Reshaping a minibinder against LptE

The starting design is a 67-residue minibinder with a short strand and three helices: DYHFYIYDAAKEEYEQNGEFTEESFEFYARILRRFARRGKPRDRRAARRALDDLEAFWEEVREAARQ

Its target is the LPS-assembly lipoprotein LptE from Pseudomonadota: MAKVRTESSHSAALSRRAFIAAGAAGLFTLSGCGWHLRGRQTLPFSTLYIAMGENSLIAATIRRNIEAQTNVKVVKVRDEAEAIFEFLGQNRGTAVLAYNSEGRGRIYSLRLTNTFRVVAQNGNEILPATQIYATRELIKDESDYNGIANEERLLYEEMQQVLIHQMVARMAHISEEQFRLATETKK

Co-folded model of the target and the binder:
Amino acid sequence: MAKVRTESSHSAALSRRAFIAAGAAGLFTLSGCGWHLRGRQTLPFSTLYIAMGENSLIAATIRRNIEAQTNVKVVKVRDEAEAIFEFLGQNRGTAVLAYNSEGRGRIYSLRLTNTFRVVAQNGNEILPATQIYATRELIKDESDYNGIANEERLLYEEMQQVLIHQMVARMAHISEEQFRLATETKK
Amino acid sequence: DYHFYIYDAAKEEYEQNGEFTEESFEFYARILRRFARRGKPRDRRAARRALDDLEAFWEEVREAARQ
């Protein structure tokens, strides 16, 4: 049977190696995909409301990461949540670090700062208002004005991702004591 | 040629925020070390002077924090 024996023999050999490789890759993939499997955090609450606009890219990214890394589910109704994430603000800062002889800025620091908190339904802070920031260097090359604007945009996008992951990490480490103190103190 | 403003930027950061962290120091120092190693001769000298000033400033901040 040429269709089965010949092709199946070579295919079976390749399939065994591919099967073993796929099995090993599957094991690594399952282990690697699974922040859920290896480092998933169990928080003292089950539901989170993200008090941001419905179409917020920040909110969507937080939701994906929180649900991937913790037992917490993001809900769409504030009254259904045990904890409320509040994004208090974001600021961009720029400082010149070096000038050329013509007085033009050549090296800049770019800083992105997020302020956020997490509150219980009673308004008490589970996480107090916290500022976090990221800083990046931008070098202006006189020969590439369009590339500089694009680099600046990409640097702010990178800093935004860093800060979102930091906000998620802070929430993922909320302790039972923090939640208990906020929810049991009705004053 | 470059005129480094990093020491002044670090001082402004400290004055405005009430603190200057090791992370901020390393961010600025890394830039100056790069120019001190790989810049044009004039820029290398300017970067070394700015780095000396930054390191002295950082030492002052650390000393104040110990008090």

All structures and binding effects here are computed, not measured. The binder's opening residues pair, backbone to backbone, with the target strand at L97 and Y99. Its first two helices cover the adjoining sheet, where binder E13 and R34 form salt bridges with target R111 and E137. Each step mutates the current lead, the best design so far.

Step 1. Q: Binder N17, in the first helix, grazes target R111. If only predicted gains in binding are worth keeping, does N17Y qualify? A: It qualifies and becomes the current lead. Y17 packs against R111, probably because a broad ring covers an arginine side chain better than a short amide can.

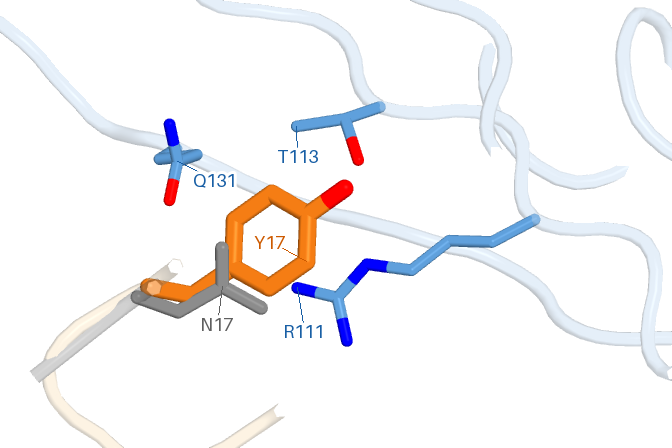
N17Y near target R111, T113 and Q131, with the designs superimposed; close-ups show old side chains in gray, new ones in orange and target residues in blue. These views use one predicted model apiece and draw its polar contacts as dashes; the description keeps to bonds found in a majority of the models.

Step 2. Q: Binder H3 pairs with target Y99 through its backbone, and loop residue T21 hydrogen-bonds to target Y133. Is H3K with T21P predicted to outperform the current lead? A: Yes, and both mutations carry forward. K3 keeps the pairing, while P21 only brushes Y133. The binder shifts: Y133 loses its hydrogen bond with binder S24 but gains one with E13, and Y17 bonds to target T113. This reseating may explain the gain, though neither mutation can be credited alone.

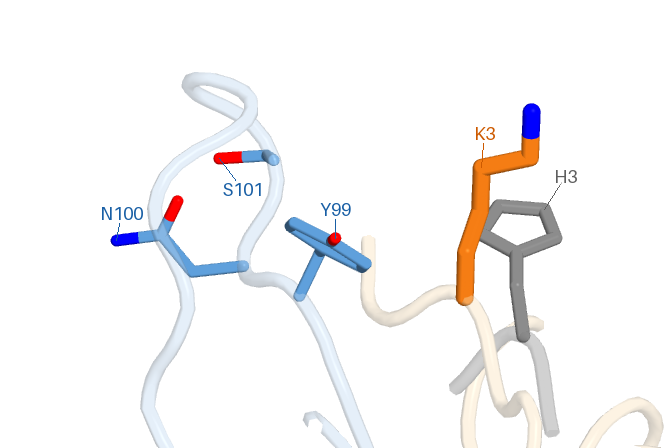
H3K beside target Y99, N100 and S101.

Step 3. Q: Binder W58, in the third helix, has no lasting target contact. Is W58S predicted to bind worse? A: No, the two are comparable, and the current lead stays. S58 is also uninvolved. Elsewhere, binder Y5 gains packing on target V96 and L97, while Y2 leaves target R106.

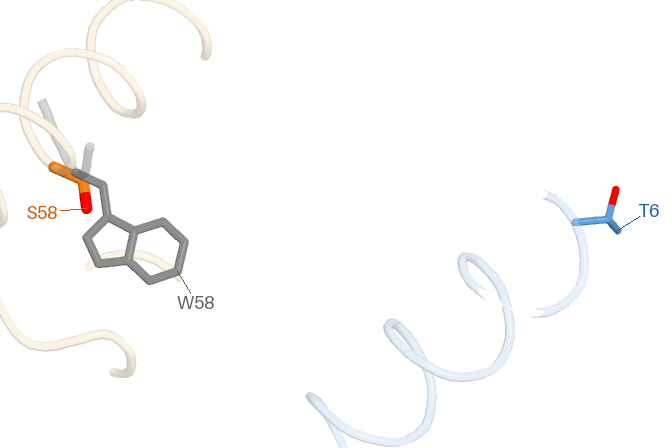
W58S, with target T6.

Step 4. Q: Binder A65 and R66 lie late in the third helix, without stable target contacts. Does A65K with R66Y earn a place? A: It doesn't; predicted binding is flat. The pose moves, but neither new side chain engages LptE.

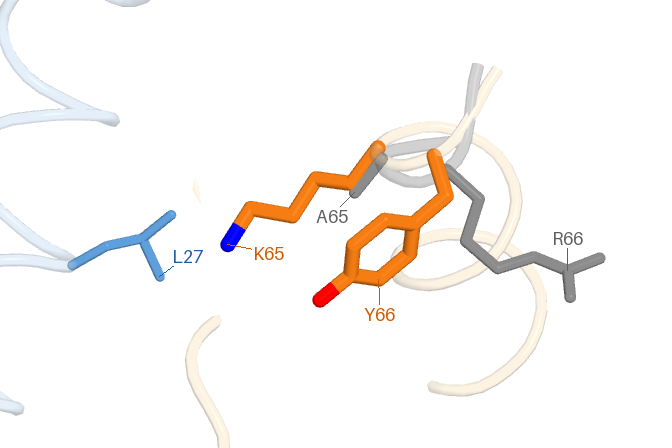
A65K and R66Y, with target L27 and the designs superimposed.

Step 5. Q: In the binder's second helix, S24 grazes target Y133, and F27 rests on L97, S109, T135, R136 and E137. R66 is free. Do S24G, F27M and R66Q together beat the current lead? A: No, predicted binding is far worse. G24 and Q66 hold no contact, and M27 misses L97 and S109. In the shifted pose, binder E13 stops packing on target R111, and Y28 moves its hydrogen bond from R111 to S109. Methionine may fill the ring's space poorly, and glycine may loosen the helix.

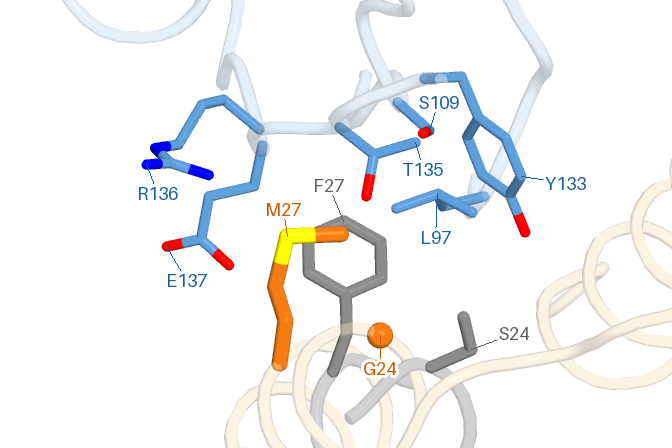
F27M and S24G near target L97, S109, Y133 and T135 to E137.

Step 6. Q: Binder F27 occupies that same patch, F35 leans on target I107, and R62 has no regular partner. Is the variant with F27Y, F35Y and R62Q predicted to be weaker? A: Yes, much weaker, with no reliable placement on the target. An added hydroxyl could be costly where a ring packs closely, but the responsible mutation is unknown.

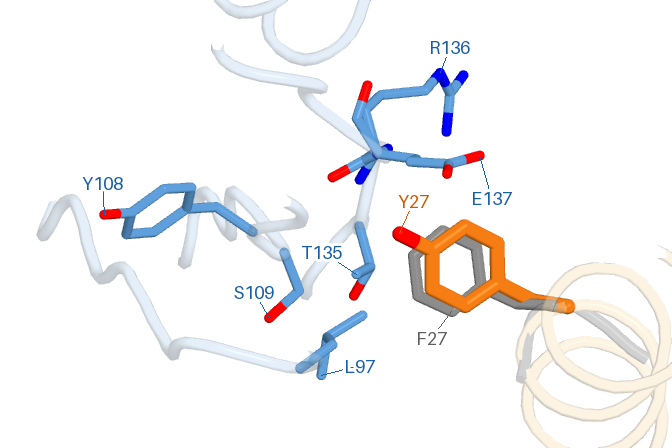
F27Y near target L97, Y108, S109 and T135 to E137, with the designs superimposed.

Step 7. Q: Binder R66 stays clear of the target, and terminal Q67 just reaches target A13. Does R66H with Q67E count as an improvement? A: It doesn't; computed binding holds level. Neither new residue keeps a contact, suggesting that the touch on A13 matters little.

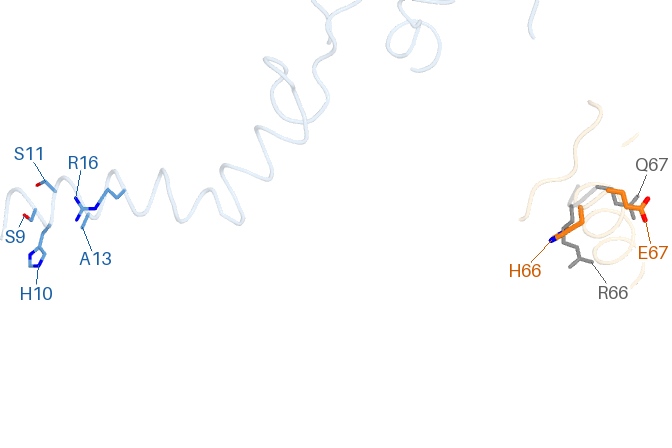
Q67E and R66H near target S9, H10, S11, A13 and R16.

Step 8. Q: Is it fair to say that R66V alone, at that unengaged binder position, outperforms the current lead? A: No, predicted performance is on par. The pose shifts, but valine finds no partner either.

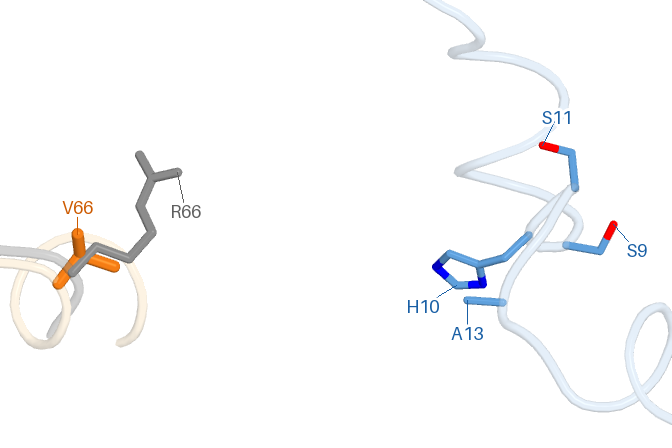
R66V near target S9, H10, S11 and A13.

Step 9. Q: Binder Y17 lies against target R111, T113, Q131 and Y133 and hydrogen-bonds to T113, while Q67 skims A13. Is Y17Q with Q67Y worse? A: Yes, predicted binding falls. Q17 only grazes R111 and Q131, and Y67 makes no lasting contact. The binder shifts, losing E13's packing on target Y133 and Y28's bond to R111. Given step 1, the missing ring at 17 is the likely cause.

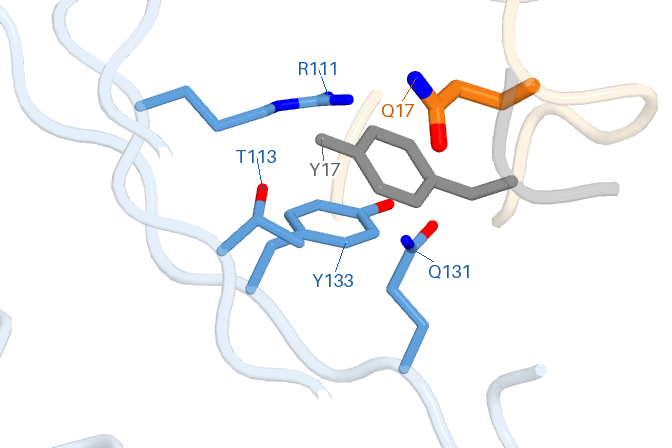
Y17Q among target R111, T113, Q131 and Y133.

Step 10. Q: On the binder's strand, Y2 contacts target N100 and R106, and F4 contacts A98. Loop residue E19 brushes target Y133. Do Y2W, F4L and E19V together make the cut? A: They do; predicted binding rises, and this becomes the current lead. W2 spreads over A98, Y99, N100, G105 and I107, V19 packs on Y133, and L4 only skims L97 and A98. As the pose adjusts, binder D1 and I6 gain backbone bonds to target S101 and L97, while Y5 trades packing on Y99 for L97. Wider nonpolar coverage and longer pairing plausibly help, though no mutation is isolated.

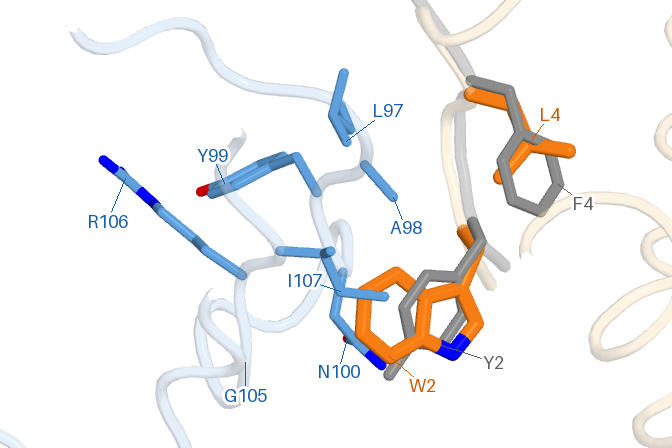
Y2W and F4L beside target L97 to N100 and G105 to I107.

Step 11. Q: Binder D1 bonds through its backbone to target S101, and R34 forms a salt bridge with target E137. Does D1K with R34F surpass the current lead? A: No, it is predicted to do far worse, and its position on LptE becomes uncertain. Phenylalanine cannot balance E137's charge, making R34F the likelier cause, though D1K may contribute.

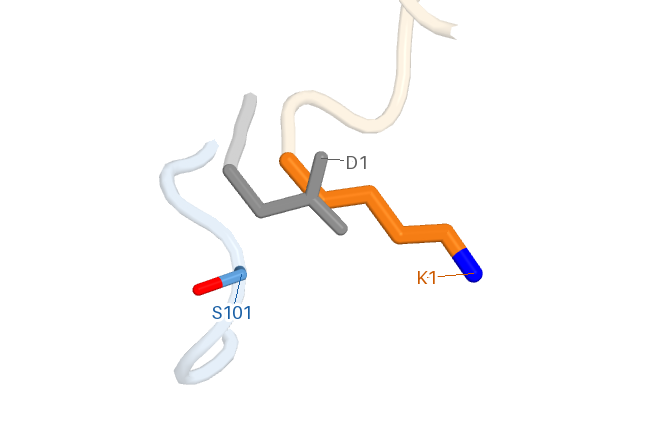
D1K beside target S101.

Step 12. Q: Binder K3 holds target Y99 by its backbone. Does K3V bind worse in the model? A: No, they are comparable, so lysine stays. V3 preserves the pairing and, with a shift in pose, both it and binder Y5 pack on Y99. The backbone seems to matter most here.

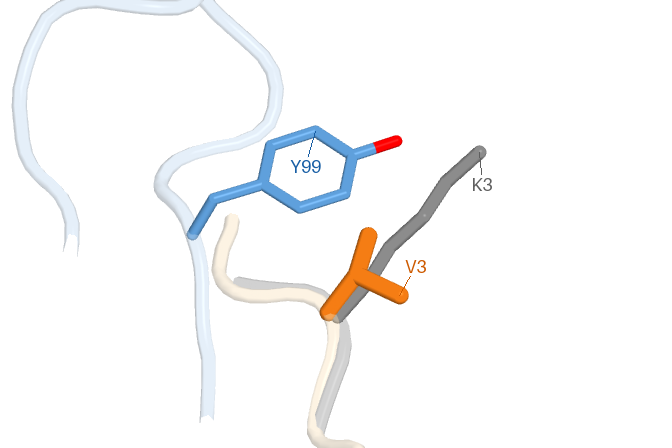
K3V beside target Y99.

Step 13. Q: Binder Y5 packs on target V96 and L97 and pairs with L97's backbone, F27 covers the patch from L97 to E137, and R34 bridges to E137. Are Y5L, F27Y and R34K together worth keeping? A: They aren't; predicted binding drops sharply, leaving no trustworthy pose. F27Y recurs from step 6, which casts suspicion on it, but the smaller leucine or lysine's shorter reach could also matter.

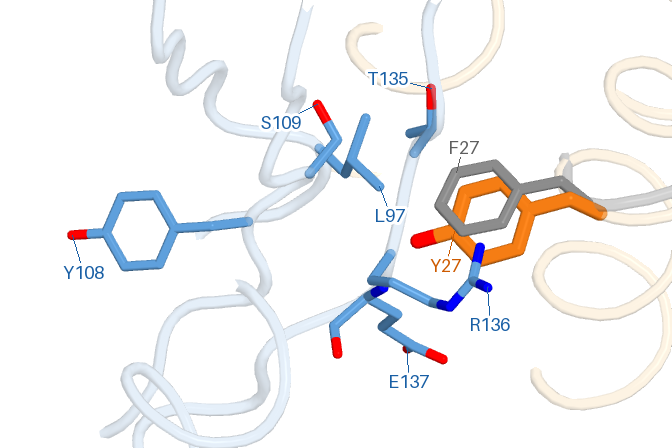
F27Y by target L97, Y108, S109 and T135 to E137, with the designs superimposed.

Step 14. Q: Binder I31, in the second helix, packs against target E137. Does I31K outperform the current lead? A: No, the prediction is far poorer, with no dependable binding arrangement. Although lysine might seem to suit a glutamate, this position probably needs compact nonpolar packing, and burying a charge would be costly.

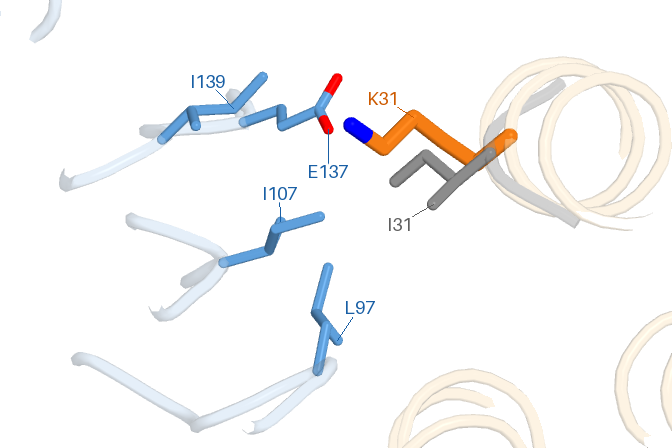
I31K near target L97, I107, E137 and I139, with the designs superimposed.

Step 15. Q: Binder D1 bonds to target S101, L4 skims L97 and A98, and F35 rests on A98 and I107. Is the variant with D1F, L4F and F35M worse? A: No, predicted binding is similar, and the current lead stays. F1 keeps the backbone bonds, F4 packs on A98, and M35 retains I107. Binder I6 loses its bond to L97, and V19 its packing on Y133. These positions appear tolerant, though gains and losses may cancel.

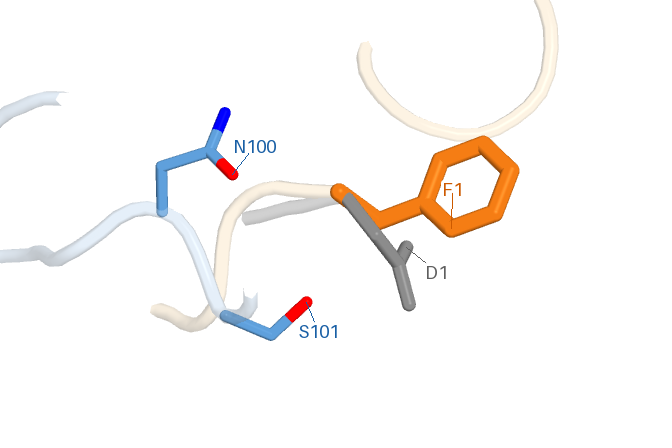
D1F beside target N100 and S101.

Step 16. Q: Binder K3 pairs with target Y99, E13 forms a salt bridge with R111 and a hydrogen bond with Y133, and Y28 hydrogen-bonds to R111. Do K3L, E13H and Y28S together qualify as a gain? A: They don't; predicted binding is far lower, and no convincing pose emerges. Since position 3 accepts valine, disruption around R111 is the likelier reason: histidine lacks the negative charge, and serine lacks the reach.

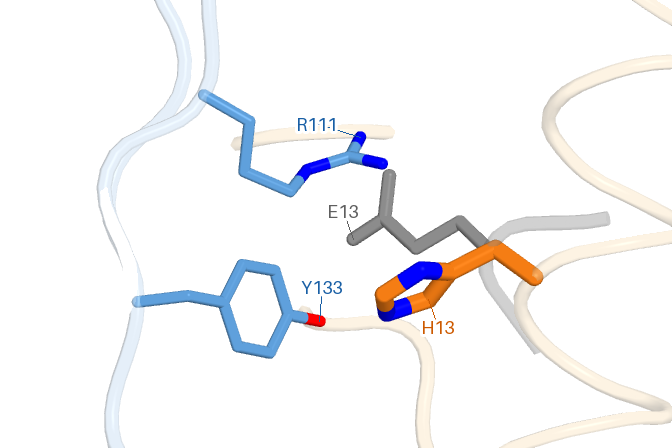
E13H near target R111 and Y133, with the designs superimposed.

The best design comes from step 10 and carries Y2W, H3K, F4L, N17Y, E19V and T21P. It is predicted to bind far better than the start, with a confidently modelled interface: DWKLYIYDAAKEEYEQYGVFPEESFEFYARILRRFARRGKPRDRRAARRALDDLEAFWEEVREAARQ

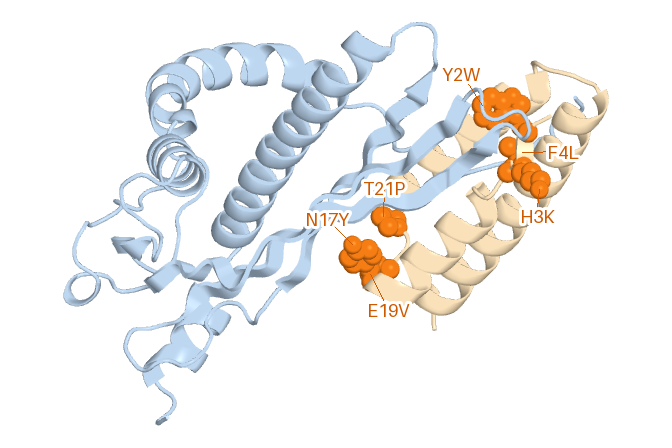
The final complex, with the target in pale blue, the binder in pale orange and side chains that differ from the start as orange spheres.

What does LptE want from a binder? The predictions favor backbone pairing with target L97, Y99 and S101, with some freedom in the side chains at binder positions 1, 3 and 4. They favor a large aromatic at 2, tyrosine at 17, and E13 and Y28 as polar partners for target R111. Along the second helix, they favor phenylalanine at 27, a nonpolar residue at 31 and at 35, and arginine at 34 facing target E137. The clearest single-mutation evidence supports Y17 and warns against lysine at 31. Replacing F27, R34, or E13 and Y28 also looks risky, though each is tested only alongside other mutations. Changes confined to the third helix and tail bring no predicted benefit.